The target is an archaeal SWIM-type domain-containing protein.

Target sequence: MSASTVRKAKKLVEEGNVIKIDDELFQVRSSSDPEKSYMVTLDSCDCLGYKNFYKFHHGKGLKANCSHLEAVRIFLQG

Starting antibody Fv, numbered sequentially along each chain: VH: QVQLVQSGAEVKKPGASVKVSCKASGYTFEIYFMHWVRQAPGQGLEWMGYIIASLDQIKYNEKFRGKATMTSDTSASTAYMELSSLRSDDTAVYYCARYDKTITTIKYWGQGTTVTVSS VL: DIVMTQSPSTLSASVGDRVTITCKASQDVKNGLAWYQQKPGKAPKLLISDASTLQSGVPSRFSGSGSGTEFTLTISSLQPDDFATYFCQQKEEPPLTFGQGTKLEIK

In silico complex, binder last:
Amino acid sequence: MSASTVRKAKKLVEEGNVIKIDDELFQVRSSSDPEKSYMVTLDSCDCLGYKNFYKFHHGKGLKANCSHLEAVRIFLQG
Amino acid sequence: QVQLVQSGAEVKKPGASVKVSCKASGYTFEIYFMHWVRQAPGQGLEWMGYIIASLDQIKYNEKFRGKATMTSDTSASTAYMELSSLRSDDTAVYYCARYDKTITTIKYWGQGTTVTVSS
Amino acid sequence: DIVMTQSPSTLSASVGDRVTITCKASQDVKNGLAWYQQKPGKAPKLLISDASTLQSGVPSRFSGSGSGTEFTLTISSLQPDDFATYFCQQKEEPPLTFGQGTKLEIK
């Protein structure tokens, strides 16, 4: 996982942009556009970055990720 | 402009089933929660659950598990709720309602579908 | 499940009156509380989100306050269009739950 992804994820958590909806469902506000939010499970996200990663890398043995999904993981540790 | 248009009123006998539809427009259907809420005659509102197609997630209020089945058809921008083994106390208005991500609550409501169960 | 209890169940008031409706939660819901207005035969209309945030297009005579377990909807000067049933709803924890409603009637 890139250092940039981790840095963005930590900032999202610190700024209160992770909103718990349910035990397995979260909303994460965009850091770049306050009018946008993404829905995130424990292992997937509906953002374009996650979808693009999944599309190009899934068959290559790589798990898809994004800063929103990593933010949820960090949120759950604290 | 967000719009939710529901199917028409239904009159059913006990033991039958009914499928209510909710056609959405004015937004990207699959990335928003669709909630279902019922209101029995003269009563308050009861949350039945939600569905979000982009993540294949469905959550039921346990009171309605086994009674209600939520599905959707993204290509038609339509959510469905099916009620099985109808009883007279299933008589209610059934609403679809969309979550708003900015205020993180239900904001947009369909007009409601009256389901009447009588013998 | 978080139980939402409204009071009063029915309120009679005149145009121009200041009215107050309360909603109590059985558990701490922080500010995760919304208020809806419902007229006969119509779907609910969102008035207030997050306990006190007035929705666009809702008259400023409506206000909400409170946090935790006790919340208040206030109409500062009642208008004819305000006679309806009002519901609170918590969003802090599923299942989402509504108060039983307060019917506001013309006196």
């Amino acid at each position: 996982m890139s250092a940039s992804t981790v840095r963005k994820a930590k900032k999202l958590v610190e700024e209160g942009n992770v909103i718990k909806i349910d035990d397995e469902l979260f909303q994460v506000r965009s850091s770049s556009d306050p009018e946008k939010s993404y829905m995130v499970t424990l292992d997937s996200c509906d953002c374009l970055g996650y979808k693009n990663f999944y599309k190009f890398h899934h068959g290559k043995g790589l798990k898809a990720n994004c800063s929103h999904l990593e933010a949820v993981r960090i949120f759950l540790q604290g | 402009q967000v719009q939710l248009v529901q199917s028409g009123a239904e009159v059913k006998k006990p033991g039958a089933s009914v499928k209510v539809s909710c056609k959405a427009s004015g937004y990207t259907f699959e990335i928003y929660f669709m909630h279902w809420v019922r209101q029995a005659p003269g009563q308050g509102l009861e949350w039945m659950g939600y569905i979000i197609a982009s993540l294949d997630q469905i959550k039921y209020n346990e009171k309605f598990r086994g009674k209600a089945t939520m599905t959707s058809d993204t290509s038609a921008s339509t959510a469905y709720m099916e009620l099985s083994s109808l009883r007279s106390d299933d008589t209610a208005v059934y609403y679809c309602a969309r979550y708003d991500k900015t205020i993180t609550t239900i904001k947009y409501w369909g007009q409601g579908t009256t389901v009447t169960v009588s013998s | 499940d978080i139980v939402m209890t409204q009071s009063p169940s029915t309120l009679s008031a005149s145009v121009g009156d200041r009215v107050t409706i309360t909603c109590k939660a059985s558990q701490d819901v922080k500010n995760g509380l919304a208020w809806y207005q419902q007229k006969p035969g119509k779907a609910p209309k969102l008035l207030i989100s997050d306990a006190s945030t007035l929705q666009s297009g809702v008259p400023s005579r409506f206000s909400g306050s409170g946090s935790g377990t006790e919340f208040t909807l206030t109409i500062s000067s009642l208008q004819p269009d305000d006679f309806a049933t009002y519901f609170c709803q918590q969003k802090e924890e599923p299942p989402l739950t509504f108060g039983q409603g307060t019917k506001l009637e013309i006196k």

All structures and binding effects described here are predicted by computation, and none has been measured.

## Step 1: heavy-chain K101->P

Predicted affinity decreases with heavy-chain K101->P. This CDR-H3 lysine lies against target Q27, S37 and M39, hydrogen bonding to Q27 through its own backbone and also to the backbone of S37. The variant cannot be placed reliably on the target. Proline has no backbone NH and little reach, so it plausibly suits neither the bonding nor the packing.

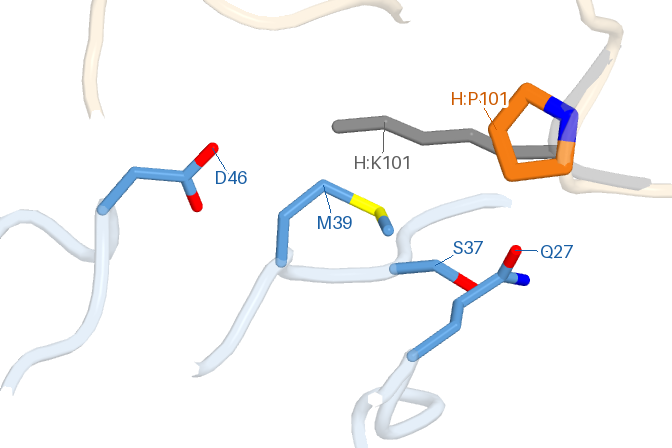
Heavy-chain K101->P overlaid on the earlier pose, with the old side chain gray, the new one orange, and target Q27, S37, M39 and D46 blue. These views use one predicted model apiece and draw its polar contacts as dashes; the text goes by what most predictions agree on, which may be fewer bonds.

## Step 2: heavy-chain Y99->F

Heavy-chain Y99->F lowers predicted affinity relative to the starting design, which is still the incumbent. The CDR-H3 tyrosine rests against target I21 and Q27 and hydrogen bonds to Q27. Phenylalanine lacks only the hydroxyl, which suggests that this bond matters, although the variant's pose is too uncertain to confirm it.

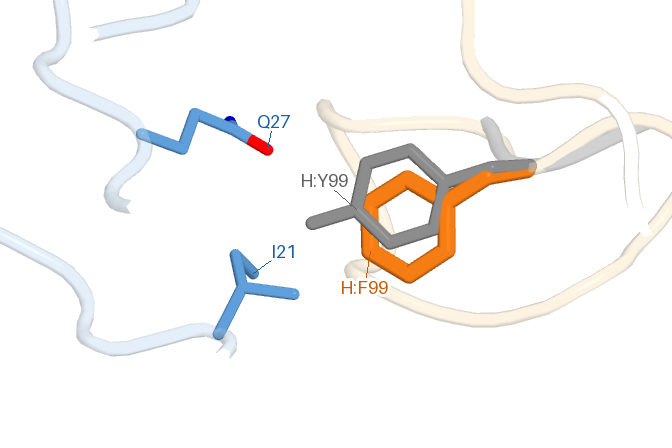
Heavy-chain Y99->F overlaid on the earlier pose, beside target I21 and Q27.

## Step 3: heavy-chain I52->F/Y99->L

With heavy-chain I52->F/Y99->L, predicted affinity decreases. In the incumbent, I52 of CDR-H2 touches target M39. Phenylalanine may crowd that spot, while leucine at 99 cannot supply the tyrosine's hydrogen bond to target Q27. No dependable pose emerges, and either edit could be responsible.

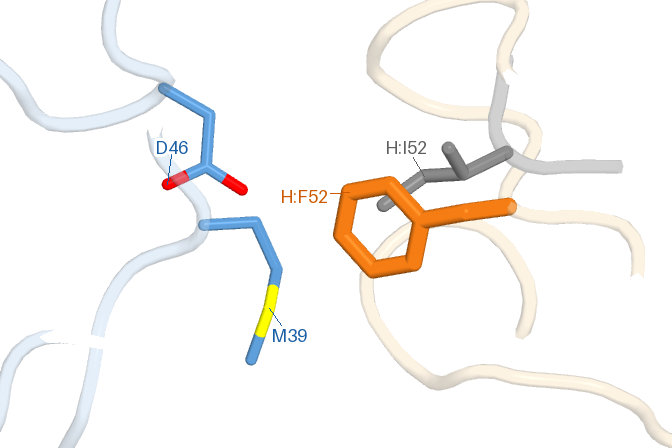
Heavy-chain I52->F near target M39 and D46.

## Step 4: heavy-chain I52->V/Y99->V

Heavy-chain I52->V/Y99->V also reduces predicted affinity, and the binding geometry is unresolved. Both side chains shrink, so position 52 may fall short of target M39, and position 99 gives up the ring and hydroxyl that meet target I21 and Q27. The two effects cannot be separated.

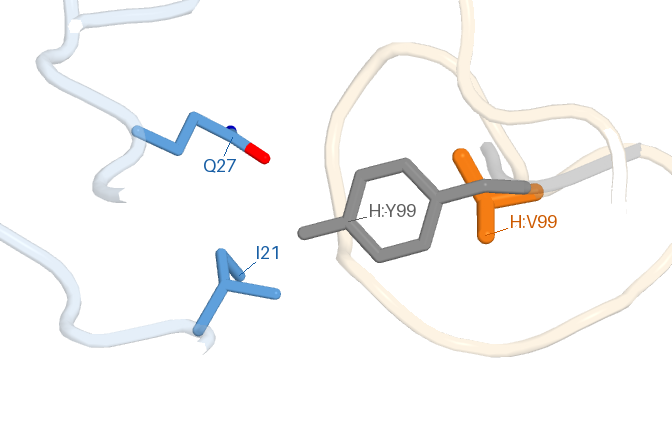
Heavy-chain Y99->V superimposed on the earlier pose, with target I21 and Q27.

## Step 5: heavy-chain Y50->V/L55->H

Predicted affinity falls for heavy-chain Y50->V/L55->H. Both positions belong to CDR-H2: Y50 hydrogen bonds to target D22 and leans on L25, while heavy-chain L55 nestles among target M39, T41, C45 and D46. Valine cannot make that bond, and a polar histidine may fit the leucine's site poorly. Without a trustworthy pose, both explanations remain inferences.

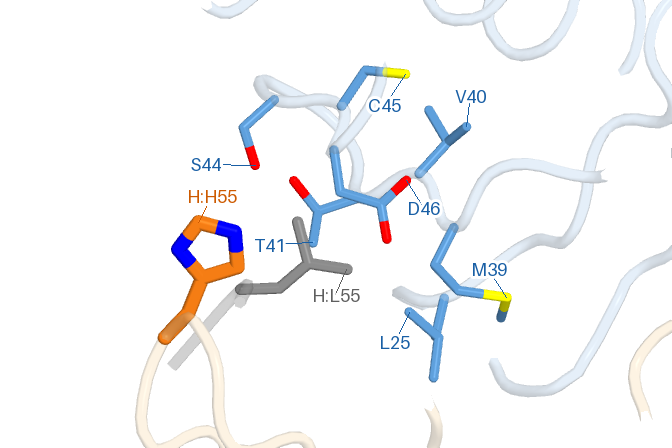
Heavy-chain L55->H overlaid on the earlier pose, among target residues including M39, T41, C45 and D46.

## Step 6: heavy-chain Y50->W

The single edit heavy-chain Y50->W decreases predicted affinity, leaving the starting design as the incumbent. The model does not settle on a placement. Tryptophan is aromatic and can donate a hydrogen bond, but its larger ring and differently positioned donor probably cannot reproduce the way tyrosine meets target D22 and L25.

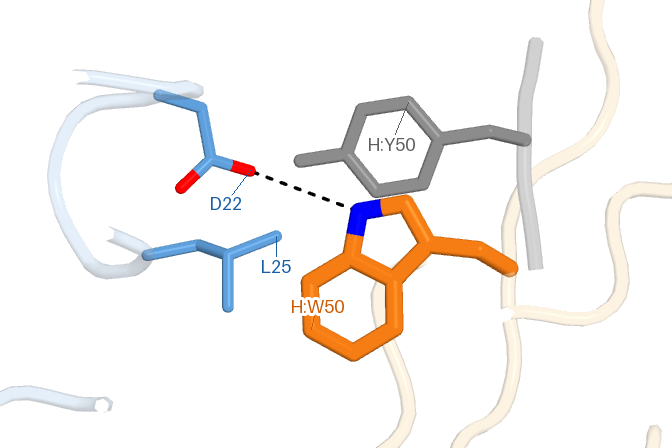
Heavy-chain Y50->W beside target D22 and L25.

## Step 7: heavy-chain I31->E

Heavy-chain I31->E greatly increases predicted affinity, and the variant becomes the incumbent. This CDR-H1 position only grazes target M39 and D46, whether it holds isoleucine or glutamate. The changes appear elsewhere: heavy-chain L55 now reaches target S44, heavy-chain Q57 hydrogen bonds to target E24, and heavy-chain K59 loses its salt bridge to target D22. A polar residue may suit the rim better than a hydrophobic one, but the local contacts do not explain so large a gain.

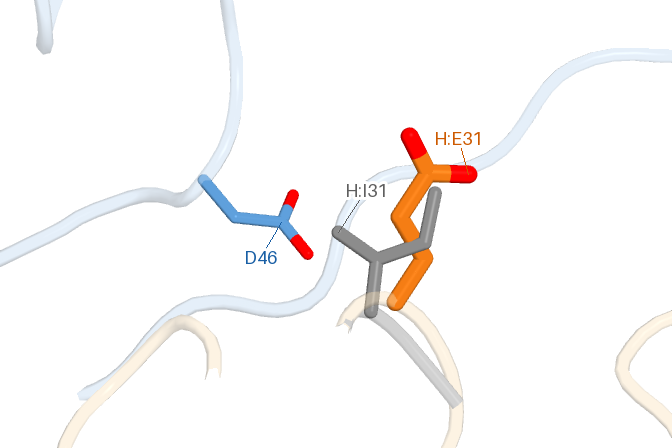
Heavy-chain I31->E near target D46.

## Step 8: heavy-chain Y50->N

Against the new incumbent, heavy-chain Y50->N lowers predicted affinity. Tyrosine hydrogen bonds to target D22 and lies against D22 and L25, whereas asparagine holds no lasting contact, presumably because it is too short. The heavy-chain L55 contact with target S44 and the heavy-chain Q57 bond to target E24 also disappear. The salt bridge from heavy-chain K59 to target D22 returns but does not make up the difference.

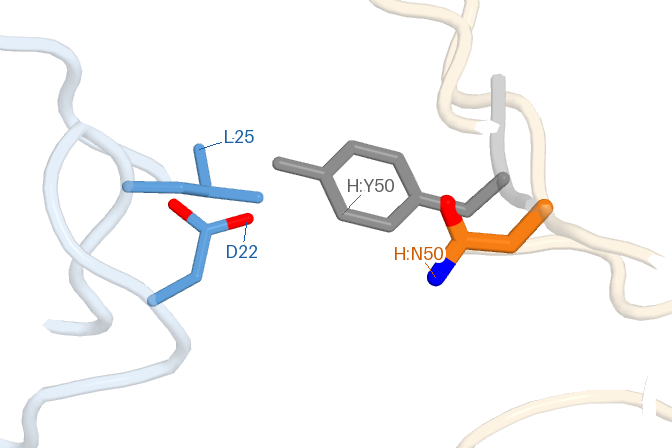
Heavy-chain Y50->N with target D22 and L25.

## Step 9: heavy-chain L55->M / light-chain K91->F

Predicted affinity drops sharply with heavy-chain L55->M / light-chain K91->F. The incumbent's leucine fits against target M39, V40, T41, S44, C45 and D46, while K91 in CDR-L3 has no consistent contact with the target. Flexible methionine may fill the site less well than branched leucine, or phenylalanine may disturb the neighbouring loops. The variant gives no reliable structure to decide between these.

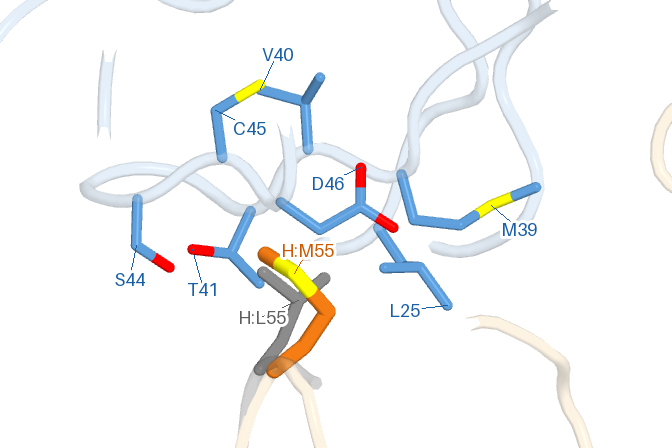
Heavy-chain L55->M among target residues including M39, V40, T41 and D46.

## Step 10: heavy-chain K59->E

Heavy-chain K59->E causes a large decrease in predicted affinity. This CDR-H2 lysine only brushes target D22 in the incumbent, so little direct contact is at stake. The variant's pose is uncertain, but a likely cause is repulsion between the new carboxylate and the acidic patch formed by target D22 and E24.

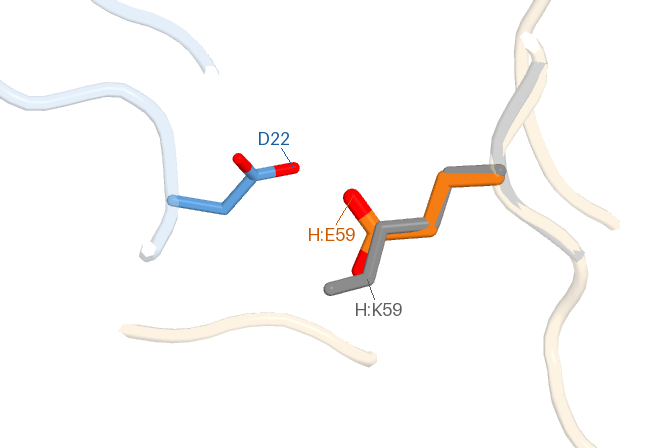
Heavy-chain K59->E superimposed on the earlier pose, near target D22.

## Step 11: heavy-chain K101->Y / light-chain K91->L

Combining heavy-chain K101->Y / light-chain K91->L strongly reduces predicted affinity, and no convincing complex is modelled. A rigid tyrosine ring may not follow the slender lysine's path across target Q27, S37 and M39 or keep its bond to the S37 backbone. Light-chain K91 makes no persistent target contact, but an indirect cost of replacing it cannot be excluded.

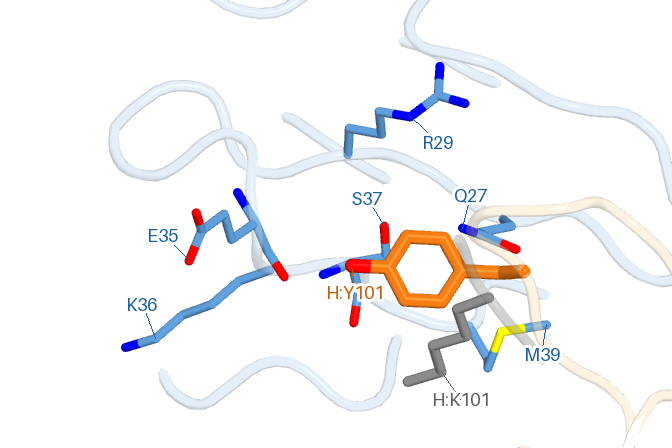
Heavy-chain K101->Y overlaid on the earlier pose, with target residues including Q27, S37 and M39.

## Step 12: heavy-chain Y99->F

Heavy-chain Y99->F, now made alongside the retained heavy-chain E31, decreases predicted affinity by a wide margin. The incumbent's tyrosine still contacts target I21 and hydrogen bonds to Q27, and removing its hydroxyl again leaves the pose undetermined. A loss in both backgrounds strengthens the inference that the ring alone is insufficient.

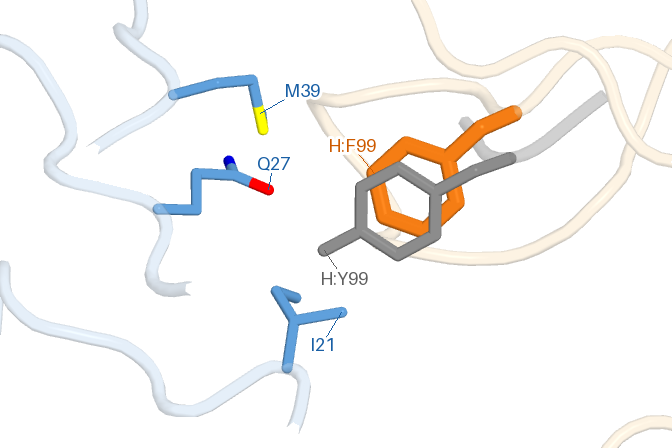
Heavy-chain Y99->F beside target I21, Q27 and M39.

## Step 13: heavy-chain L55->W

A steep fall in predicted affinity follows heavy-chain L55->W. Tryptophan keeps contact with target M39, T41 and D46 but loses V40, S44 and C45. The wider interface shifts too. Heavy-chain Y50 trades its packing against target D22 and L25 for I21, heavy-chain I52 leaves target M39, and heavy-chain T102 and T104 reach target R29. The indole appears too bulky for the leucine's site, displacing the antibody into a less favorable position.

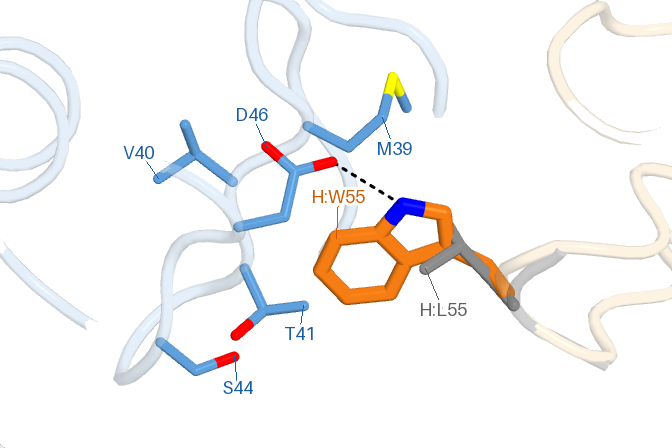
Heavy-chain L55->W, with the old binder overlaid on the new pose, near target M39, V40, T41, S44 and D46.

## Step 14: heavy-chain Q57->Y / light-chain P94->T

Predicted affinity increases with heavy-chain Q57->Y / light-chain P94->T, and both edits join the incumbent. In CDR-H2, glutamine offers only a hydrogen bond to target E24, whereas tyrosine bonds to target D22 and spreads over D22, E24, L25 and T41. In CDR-L3, proline rests on target D22, while threonine merely skims I21 and D22. Heavy-chain Y50 also shifts some packing from target D22 to I21. The tyrosine's broader coverage is a plausible contributor, but neither edit is tested alone.

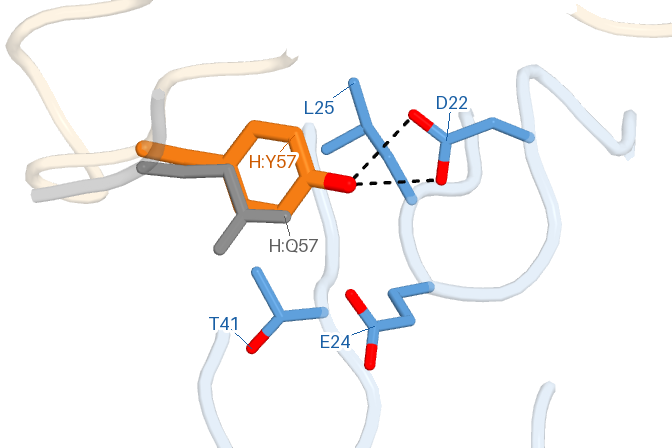
Heavy-chain Q57->Y with target D22, E24, L25 and T41.

## Step 15: heavy-chain E31->K/K101->M

Heavy-chain E31->K/K101->M decreases predicted affinity and is not kept. Lysine at 31 gains a salt bridge to target D46 and a hydrogen bond to its backbone. Methionine at 101 preserves the packing against target Q27, S37 and M39 and the backbone bond to Q27, but loses the bond to the S37 backbone. That loss may outweigh the new salt bridge, or removing the glutamate may carry its own cost.

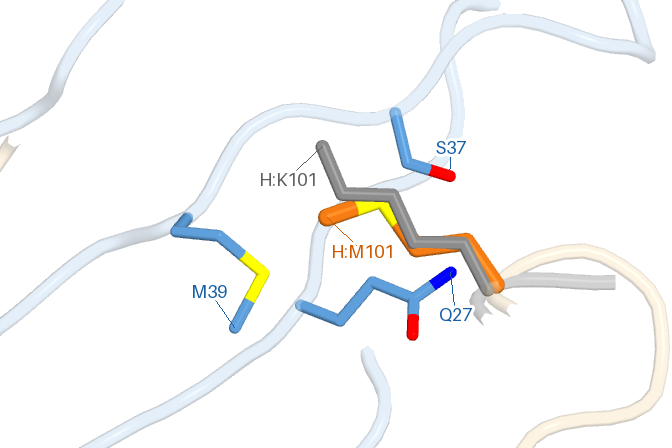
Heavy-chain K101->M against target Q27, S37 and M39.

## Step 16: heavy-chain F33->P

Heavy-chain F33->P raises predicted affinity and is carried forward. The CDR-H1 phenylalanine touches target I21, L25 and M39, and proline retains only M39. Heavy-chain Y57 moves its hydrogen bond from target D22 to E24 and leaves L25, while light-chain T94 settles against target D22. Reduced packing does not itself explain the gain. Proline may stabilize a useful loop shape, or removing the large ring may let neighbouring residues sit more comfortably.

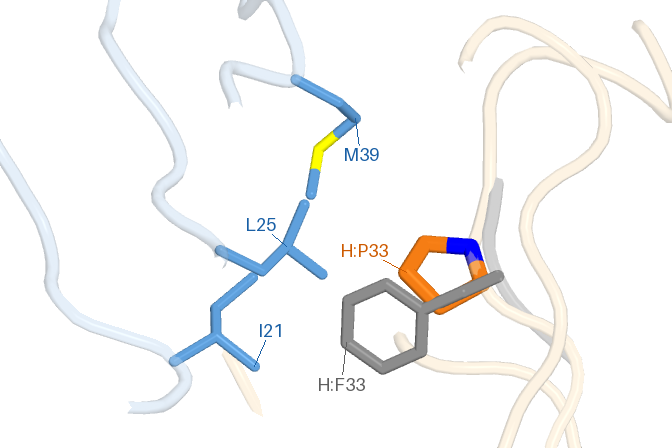
Heavy-chain F33->P beside target I21, L25 and M39.

## Step 17: heavy-chain Y99->S / light-chain T94->R

With heavy-chain Y99->S / light-chain T94->R, predicted affinity decreases greatly, so the incumbent stands. Where threonine simply touches target D22, arginine forms a salt bridge to it and hydrogen bonds to the I21 backbone. Serine, however, loses the tyrosine's hold on target I21 and Q27. Heavy-chain P33 and I52 both leave target M39, and heavy-chain L55 leaves target V40, though other contacts form at target L25 and D22. The added charge pairing apparently cannot replace what is lost, consistent with the other edits at position 99.

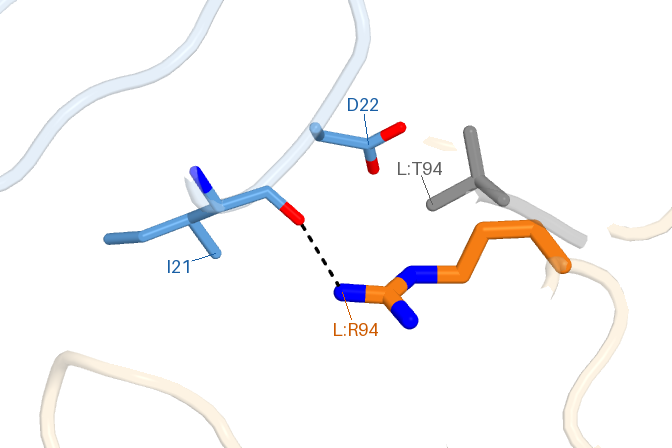
Light-chain T94->R near target I21 and D22.

## Step 18: heavy-chain P33->W/T104->M

Predicted affinity is much lower for heavy-chain P33->W/T104->M, and neither edit is retained. Tryptophan reaches target I21 and L25 as well as M39, and methionine in CDR-H3 touches target I19 just as threonine does. Heavy-chain I52 gains target L25 and heavy-chain K59 pairs with target D22, but heavy-chain L55 loses target V40 and T41. Bulk at 33 may lever that leucine out of position, although the methionine could contribute too.

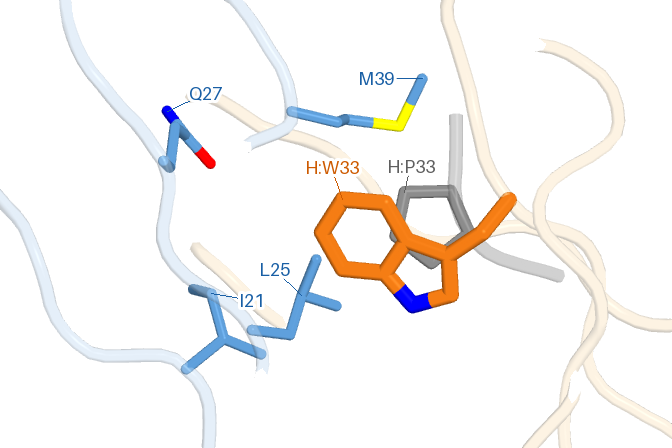
Heavy-chain P33->W with target I21, L25, Q27 and M39.

## The final design and what the predictions favor

The best design is the incumbent from step 16, carrying heavy-chain I31->E/F33->P/Q57->Y and light-chain P94->T. Its predicted affinity is far higher than that of the start, and its interface is modelled with confidence.

Final sequence: VH: QVQLVQSGAEVKKPGASVKVSCKASGYTFEEYPMHWVRQAPGQGLEWMGYIIASLDYIKYNEKFRGKATMTSDTSASTAYMELSSLRSDDTAVYYCARYDKTITTIKYWGQGTTVTVSS VL: DIVMTQSPSTLSASVGDRVTITCKASQDVKNGLAWYQQKPGKAPKLLISDASTLQSGVPSRFSGSGSGTEFTLTISSLQPDDFATYFCQQKEETPLTFGQGTKLEIK

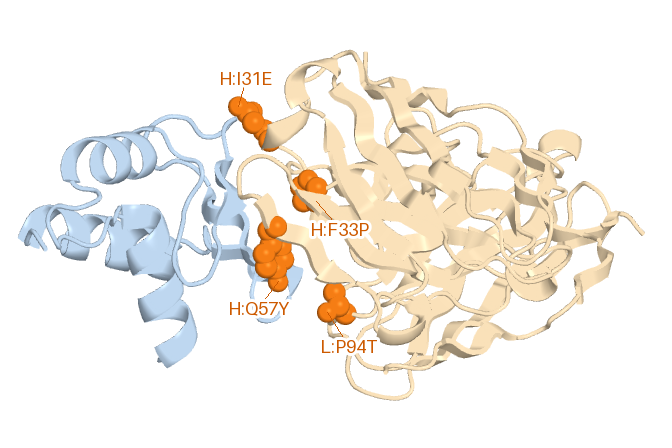
The whole final complex, with the target pale blue, the binder pale orange, and side chains that differ from the start as orange spheres.

The predictions favor an interface carried mainly by heavy-chain CDR-H2 and CDR-H3. Tyrosines suit heavy-chain positions 50 and 99, where the rings cover target L25 and I21 and the hydroxyls can bond to target D22 and Q27. Heavy-chain 55 favors a medium-sized, branched leucine against the target surface from M39 to D46. At heavy-chain 101, lysine combines a slender chain with a bond to the target S37 backbone. Heavy-chain I52, S54 and T104 add support at target M39, D46 and I19, respectively.

Around that core, the predictions prefer glutamate to isoleucine at heavy-chain 31, compact proline to phenylalanine at heavy-chain 33, and heavy-chain Y57 together with light-chain T94. They disfavor losing the hydroxyl at heavy-chain 99, resizing heavy-chain 50, putting a bulky ring at heavy-chain 55, and placing an acid at heavy-chain 59 near target D22. Extra salt bridges are not expected to improve binding when they come at the expense of the core's packing and hydrogen bonds.